Computed binder design against a Roadblock/LAMTOR2 domain-containing protein

The target is a Roadblock/LAMTOR2 domain-containing protein from an unclassified member of the Euryarchaeota.

Target sequence: MITCREPLNKRGPDGTCWMPTAVGELNRILRDFNAKYRASLSAVVSRSGVPIAWALPADARVDNLATLSATILGASEVIYSGLNQDPPKRVIVEAEKGTLIATGVGPKSFLVAMVTGKLDTVTSGLEAAANSIRHVLQGQG

Starting binder sequence: NLSDKEVAEIANDLLKFLKEAIEYADQNDDDDDDEKQVDQMIKAYLKVMKKLGPYNKKIAEEIIPLMKKEYAEFKNRRKIKKEKKKQ

Computed backbone of the complex, before any changes:
């Protein structure tokens, strides 16, 4: 049996370690991304379209975003698989008032964001956030 | 469409994610954004569970009440914490 050697404020009453949960940490990563890159929304979604974590306006329909973005990414991956090519690095959908970007963060989930900044700057920031998310999800394994 | 096993996996994952978000929010008791996130999460997750119910009534009957209980207890703990801060 492994006992916790962390300080008292990080130990549960039974002596096991208290750790921030993956979902809470994902939510914080997404909020920080939105603030830094002026994203109107971001989310971590299962590839089956289940929302896991998000930073969205209060009136946004996270269930619709999760389902539709999973469909867009999944269809893109099927196209590349049908061409015997590696999966796409990311999907980018450009529109006048914002750009939707989706990229995988593991075999079962992906990151999606709606952004307005310069594409090369935002893409770098998105990949940094995706790497942080991958670390959090791998730590759950 | 969805197998009984797939429905059970989704439902259990949703309960786990909800509990994780609640636990995180409880540890950051001054952060209203964490509470708002839990509020949004329960709404989204109950919608998913209602869509899953026709595929596996047992899971819906077991998991939906657990989600509601976890959320109700969380909201009560936040209410008590906010009242203590005002004092």
């Amino acid at each position: 049996m492994i006992t916790c050697r962390e300080p008292l404020n990080k130990r549960g009453p039974d002596g096991t370690c208290w750790m921030p949960t993956a979902v809470g940490e994902l939510n914080r990563i997404l909020r920080d991304f939105n603030a830094k890159y002026r994203a109107s929304l971001s989310a971590v979604v299962s590839r089956s379209g289940v929302p896991i974590a998000w930073a969205l306006p209060a009136d946004a329909r996270v269930d619709n975003l999760a389902t539709l973005s999973a469909t867009i990414l999944g269809a893109s991956e099927v196209i590349y698989s049908g061409l015997n090519q590696d999966p796409p690095k990311r999907v980018i959908v450009e529109a006048e008032k914002g750009t939707l970007i989706a990229t995988g963060v593991g075999p079962k989930s992906f990151l999606v964001a709606m952004v307005t900044g310069k594409l090369d700057t935002v893409t770098s920031g998105l990949e940094a956030a995706a790497n942080s998310i991958r670390h959090v999800l791998q730590g759950q394994g | 469409n969805l197998s009984d096993k797939e429905v059970a996996e989704i439902a259990n994952d949703l309960l786990k994610f909800l509990k994780e978000a609640i636990e995180y929010a409880d540890q950051n008791d001054d952060d209203d954004d964490d509470e708002k996130q839990v509020d949004q999460m329960i709404k989204a997750y109950l919608k998913v569970m209602k869509k899953l119910g026709p595929y596996n009534k047992k899971i819906a009957e077991e998991i939906i009440p657990l989600m509601k209980k976890e959320y109700a207890e969380f909201k009560n703990r936040r209410k008590i914490k906010k009242e203590k801060k005002k004092q």

Everything below is computed: a structure prediction model supplied both the structures and the interface judgments that ranked the variants, and nothing was measured in an assay.

1. The first variant carried p.Gln37Ile, in the binder's second helix. The starting design had no confidently predicted placement on the target, so the contacts of Gln37 could not be stated. Against the running best, which was still the starting design, the p.Gln37Ile variant was predicted to lose on affinity, and it was dropped. Ile37 had no reliable placement either, so contacts do not explain the result. The loss of a polar side chain may have contributed.

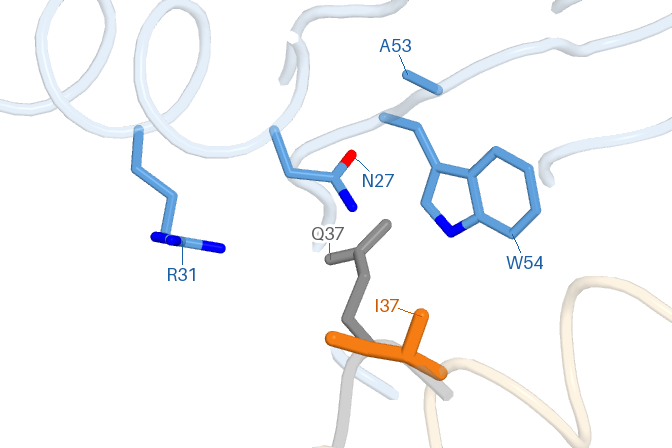
Close-up of p.Gln37Ile, with the old side chain in gray, the new one in orange and the target's Asn27, Arg31, Ala53 and Trp54 in blue. Each close-up shows one of several predicted models, with close polar atoms joined by dashes; a bond that most other predictions lack is treated as absent in the text.

2. The same position was then changed by p.Gln37Arg, again from the starting design and again without dependable contacts for Gln37. By prediction, this substitution seemed not to matter for binding, and the starting design remained the running best. The pose of Arg37 was also uncertain. Arginine, unlike isoleucine, keeps the position polar, which may be why the change was tolerated.

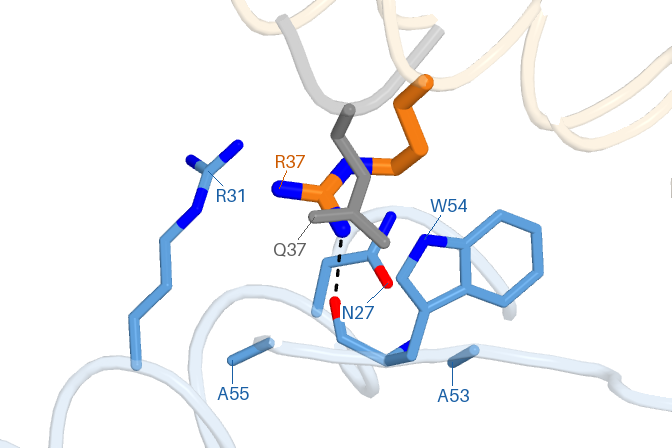
Close-up of p.Gln37Arg, with the target's Asn27, Arg31, Ala53, Trp54 and Ala55.

3. The next substitution, p.Glu20Thr, was in the binder's first helix. What Glu20 touched in the starting design could not be said with confidence. The computed affinity showed a decline from the running best, and Glu20 was kept. Thr20 gave no trustworthy pose, so there was no contact to blame. The substitution did remove a negative charge and shorten the side chain, and either could have mattered.

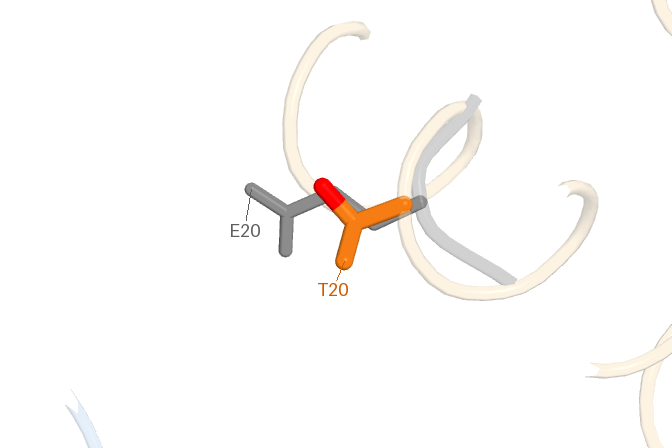
Close-up of p.Glu20Thr, with the old binder laid onto the new pose and no target residue close enough to be drawn.

4. The p.Lys47Arg variant changed one basic residue for another in the second helix. The contacts of Lys47 were undefined, as for the rest of the starting design. In this variant, recognition of the target was predicted to be improved over the running best, and Arg47 was carried forward. It formed a salt bridge with the target's Asp63 and lay against both Asp63 and Arg61, despite sharing a positive charge with Arg61. The larger head group of arginine probably suited this mixed-charge patch.

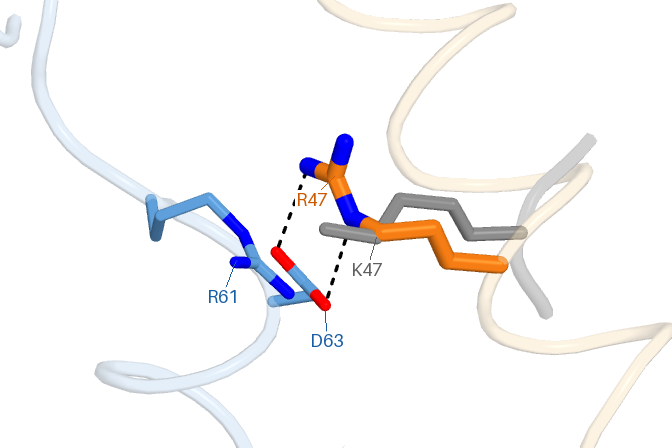
Close-up of p.Lys47Arg, with the target's Arg61 and Asp63.

5. In p.Gln27Leu, a polar residue of the first helix became a nonpolar one. The binder's Gln27 had no lasting contact with the target in the running best. The substitution was likely a wash, by the model's estimate, and it was not adopted. Leu27 made only a marginal contact with the target's Met19. With so little touched before or after, an unchanged prediction is unsurprising.

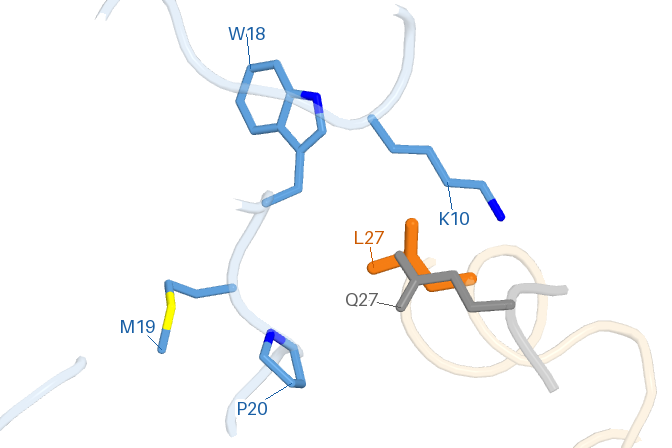
Close-up of p.Gln27Leu, with the target's Lys10, Trp18, Met19 and Pro20.

6. The p.Val48Met variant altered the residue next to Arg47. Val48 had made no consistent contact with the target. Against the running best, the variant was predicted to win on affinity, and Met48 was retained. It packed against the target's Val50, Pro51 and Asp63, while Arg47 lost its packing on Asp63. The likely reason is that the longer nonpolar side chain of methionine covered surface that valine had left untouched.

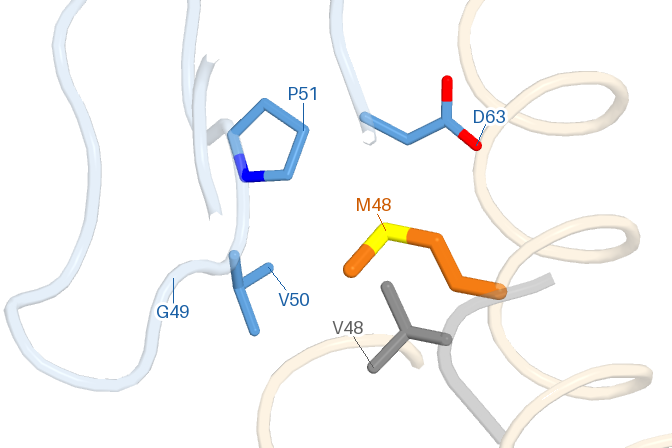
Close-up of p.Val48Met, with the target's Gly49, Val50, Pro51 and Asp63.

7. Two second-helix positions changed together in p.Gln37His/p.Met48Phe. In the running best, Gln37 packed against the target's Asn27, and Met48 against Val50, Pro51 and Asp63. The pair was predicted to hurt binding, so neither substitution was kept. His37 hydrogen-bonded to the target's Asn27 and packed on Asn27 and Trp54. Phe48 rested on Gly49 and Val50 but no longer on Pro51 or Asp63. That lost packing may have counted against the variant, though the two effects were not separated.

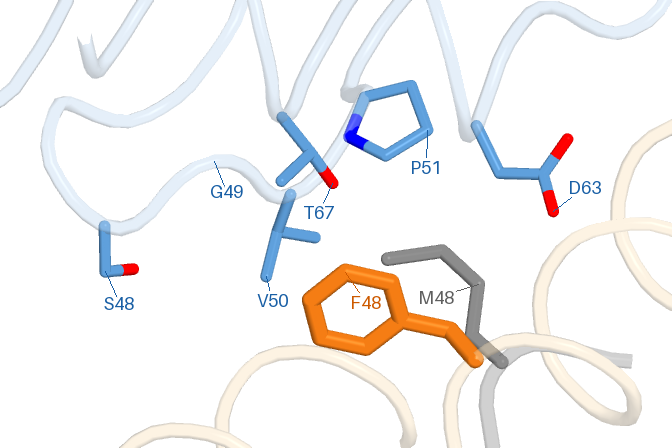
Close-up of p.Met48Phe, with the target's Ser48, Gly49, Val50, Pro51, Asp63 and Thr67.

8. The p.Asp13Glu variant lengthened an acidic side chain in the first helix. Asp13 had only grazed the target's Ser48 and Val50. The computed affinity showed an improvement over the running best, and Glu13 was carried forward. It hydrogen-bonded to the target's Ser46 and packed on Val50, probably because the longer side chain had more reach. Elsewhere, the binder's Glu20 gained a hydrogen bond to the target's Thr21, Glu23 packed on Pro20, and Tyr24 packed on Ala22.

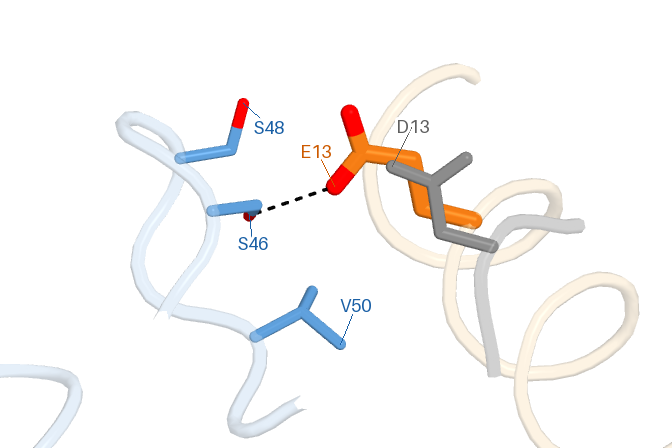
Close-up of p.Asp13Glu, with the target's Ser46, Ser48 and Val50.

9. The p.Met41His variant replaced a second-helix methionine that packed on the target's Trp54. Recognition of the target was predicted to be much poorer than in the running best, and Met41 stayed. His41 still packed on Trp54, so its own contact does not account for so large a loss. Farther away, the binder's Glu20 lost its hydrogen bond to Thr21, and Tyr24 its packing on Ala22. Why a change at position 41 should reach the first helix is not clear from the contacts.

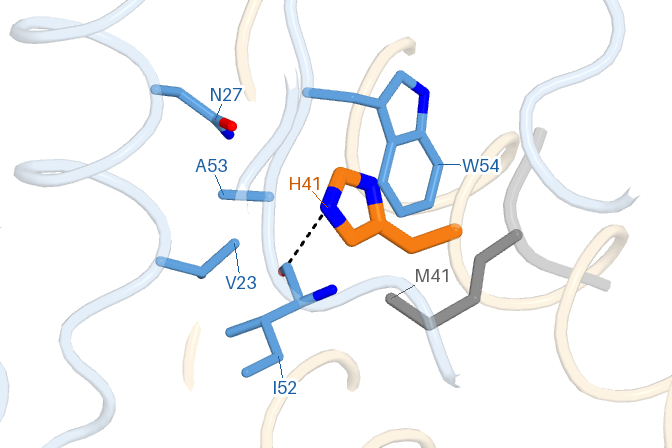
Close-up of p.Met41His, with the target's Val23, Asn27, Ile52, Ala53 and Trp54.

10. The p.Gln37Phe variant placed an aromatic ring where Gln37 packed on the target's Asn27. The substitution was likely a setback, by prediction, and was set aside. Phe37 touched more of the target, namely Val23, Asn27, Ala53 and Trp54, but the binder's pose shifted. Ile10 gained packing on Val50, and Phe17 and Glu20 on Val23. In exchange, Glu13 lost its hydrogen bond to Ser46, Leu14 its packing on Val50, and Glu20 its hydrogen bond to Thr21. The bulky ring probably fitted only at the expense of these contacts.

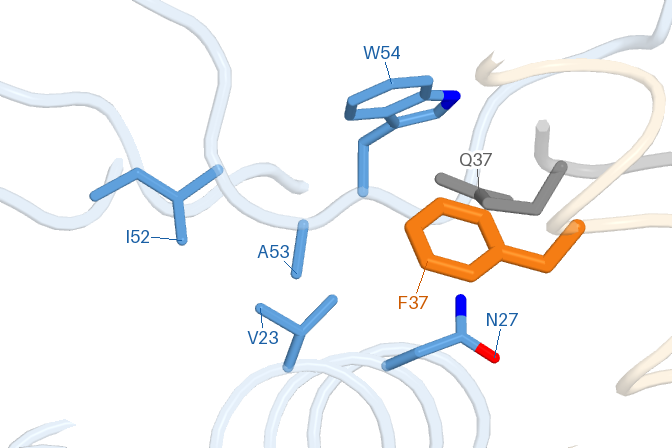
Close-up of p.Gln37Phe, with the target's Val23, Asn27, Ile52, Ala53 and Trp54.

11. The p.Ala21Pro/p.Met41His variant changed both helices. Ala21 packed on the target's Val23, and Met41 on Trp54. Against the running best, the variant was predicted to lose heavily on affinity, and neither substitution was kept. The model no longer placed the binder with confidence, so there were no new contacts to read. Proline tends to disrupt a helix and may have done so here, but p.Met41His had already fared badly alone, so the proline's share is unknown.

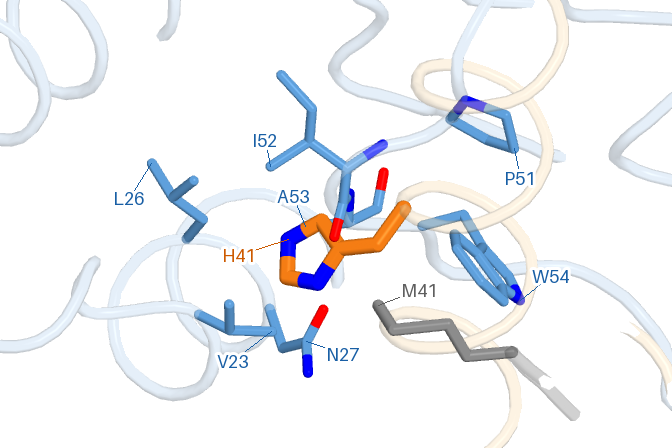
Close-up of p.Met41His, with the variant laid onto the earlier design's pose and the target's Val23, Leu26, Asn27, Pro51, Ile52, Ala53 and Trp54.

12. In p.Tyr24Asp, a large aromatic residue of the first helix became a small acidic one. Tyr24 packed on the target's Ala22 and Gly24. The substitution was predicted to hurt binding, and Tyr24 was retained. Asp24 packed on Thr21 and hydrogen-bonded to its backbone. However, the binder's Glu20 lost both its hydrogen bond to Thr21 and its packing there, and Glu23 lost its packing on Pro20. One new polar contact probably did not repay the loss of tyrosine's broad surface.

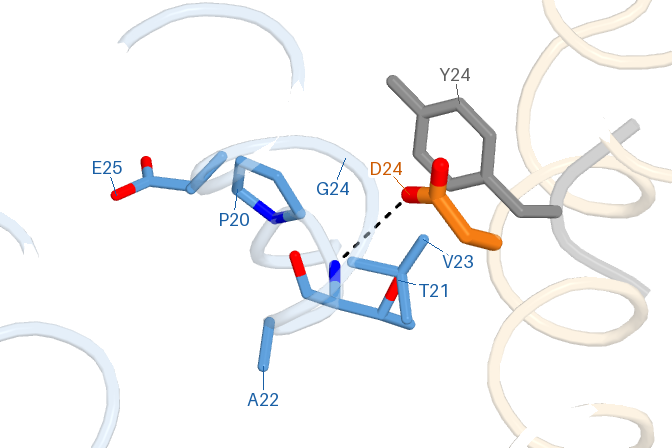
Close-up of p.Tyr24Asp, with the target's Pro20, Thr21, Ala22, Val23, Gly24 and Glu25.

13. The p.Ala21Gly variant removed a single methyl group from the first helix, the one that packed on the target's Val23. The computed affinity showed a steep decline from the running best, and Ala21 was kept. Gly21 made only slight contact with Val23. Two hydrogen bonds also disappeared, from the binder's Glu20 to Thr21 and from Lys51 to Asn64. Glycine is more flexible than alanine, so a loosened helix may have added to the lost packing.

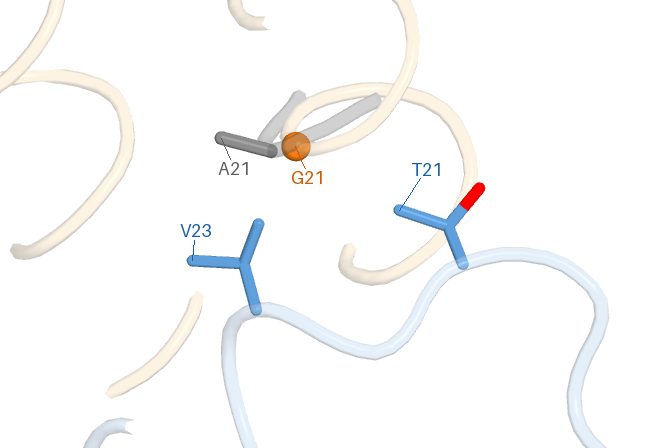
Close-up of p.Ala21Gly, with the target's Thr21 and Val23.

14. The p.Asp34Leu/p.Met41His variant changed two residues of the second helix. Asp34 made marginal contact with the target's Gly24, and Met41 packed on Trp54. Recognition of the target was predicted to be improved over the running best, and both substitutions were carried forward. His41 kept its packing on Trp54 and hydrogen-bonded to the backbone of Ile52, while Leu34 touched Gly24 as lightly as Asp34 had. p.Met41His alone had been much poorer in the same background, so the gain depended on the pair. The contacts do not show how Leu34 helped, and it was not tried alone.

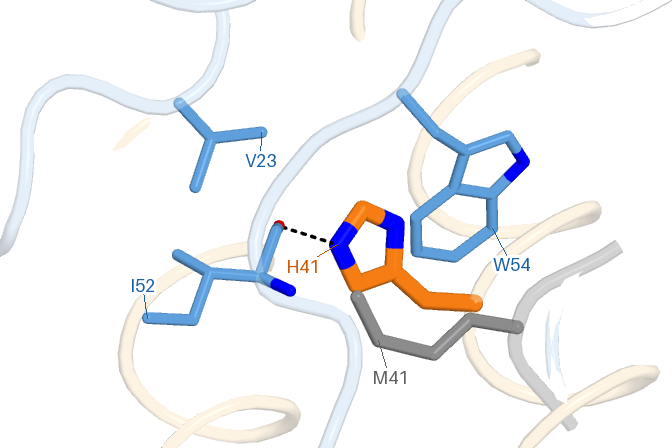
Close-up of p.Met41His, with the target's Val23, Ile52 and Trp54.

15. The p.Gln37Phe substitution was made again, now in the background containing Leu34 and His41. Here Gln37 both packed on the target's Asn27 and hydrogen-bonded to it. The change was likely a serious setback, by prediction, and Gln37 stayed. Phe37 packed on Val23 and Asn27 but gave up the hydrogen bond, as a nonpolar side chain must. The first helix rearranged as well. Its Glu20 exchanged the hydrogen bond to Thr21 for packing on Val23, Glu23 moved from Pro20 to Thr21, and Tyr24 lost Ala22. The binder's Gln27 gained a hydrogen bond to the backbone of Met19.

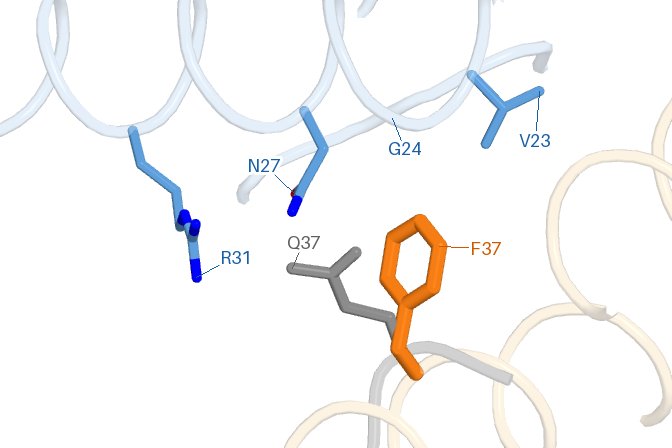
Close-up of p.Gln37Phe, with the target's Val23, Gly24, Asn27 and Arg31.

16. The p.Glu20Met variant returned to the first helix. Glu20 packed on the target's Trp18 and Pro20 and hydrogen-bonded to Thr21. Against the running best, the variant was predicted to lose by a wide margin on affinity, and Glu20 was retained. No confident placement remained, so the contacts of Met20 are unknown. Methionine has neither the charge nor the hydrogen-bonding capacity of glutamate, which is a plausible reason for the loss.

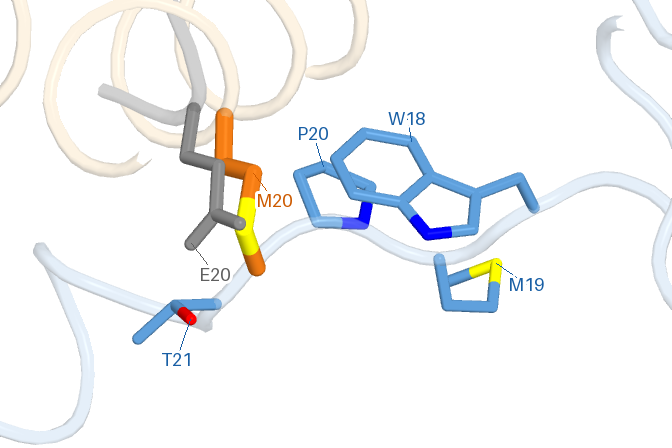
Close-up of p.Glu20Met, with the variant laid onto the earlier design's pose and the target's Trp18, Met19, Pro20 and Thr21.

The overall best design was therefore the one carrying p.Asp13Glu/p.Asp34Leu/p.Met41His/p.Lys47Arg/p.Val48Met. It was predicted to bind far better than the starting design, and its interface was modelled with confidence.

Final binder sequence: NLSDKEVAEIANELLKFLKEAIEYADQNDDDDDLEKQVDQHIKAYLRMMKKLGPYNKKIAEEIIPLMKKEYAEFKNRRKIKKEKKKQ

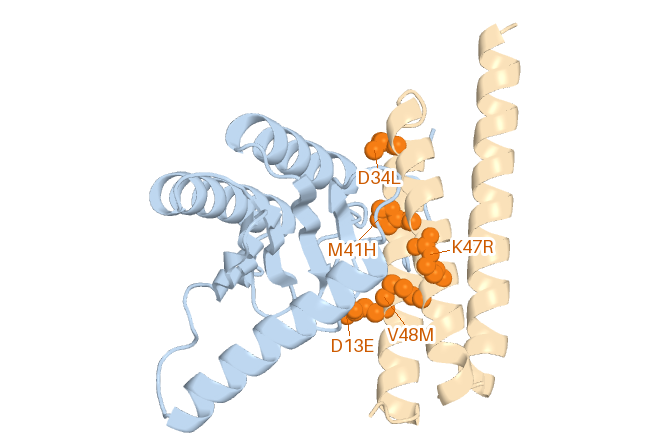
The whole final complex, with the target in pale blue, the binder in pale orange and the side chains that differ from the start as orange spheres.

The predictions favor a two-helix surface on which each region of the target is met by a different chemistry. On the first helix, position 13 favors a glutamate long enough to reach the target's Ser46 and Val50. Position 20 favors glutamate beside Trp18, Pro20 and Thr21; both uncharged replacements were predicted to be worse. Position 21 favors alanine against Val23. Glycine was poor there, and proline is a doubtful choice, although it was tested only alongside another change. Position 24 favors the broad ring of tyrosine over Ala22 and Gly24. Position 27 appeared tolerant, at least early in the run.

On the second helix, position 37 favors a polar side chain facing the target's Asn27. Glutamine served well and arginine was neutral in the starting design, whereas isoleucine and phenylalanine were unfavorable. Position 47 favors arginine, which can pair with Asp63 in spite of nearby Arg61. Position 48 favors methionine over valine against Pro51 and Asp63, while phenylalanine is suspect but was never tested alone. Histidine at position 41, near Trp54 and Ile52, is favored only together with leucine at position 34.

What the predictions advise against is greasy bulk opposite Asn27, loss of the acidic group at position 20, and any change that might weaken the first helix around position 21.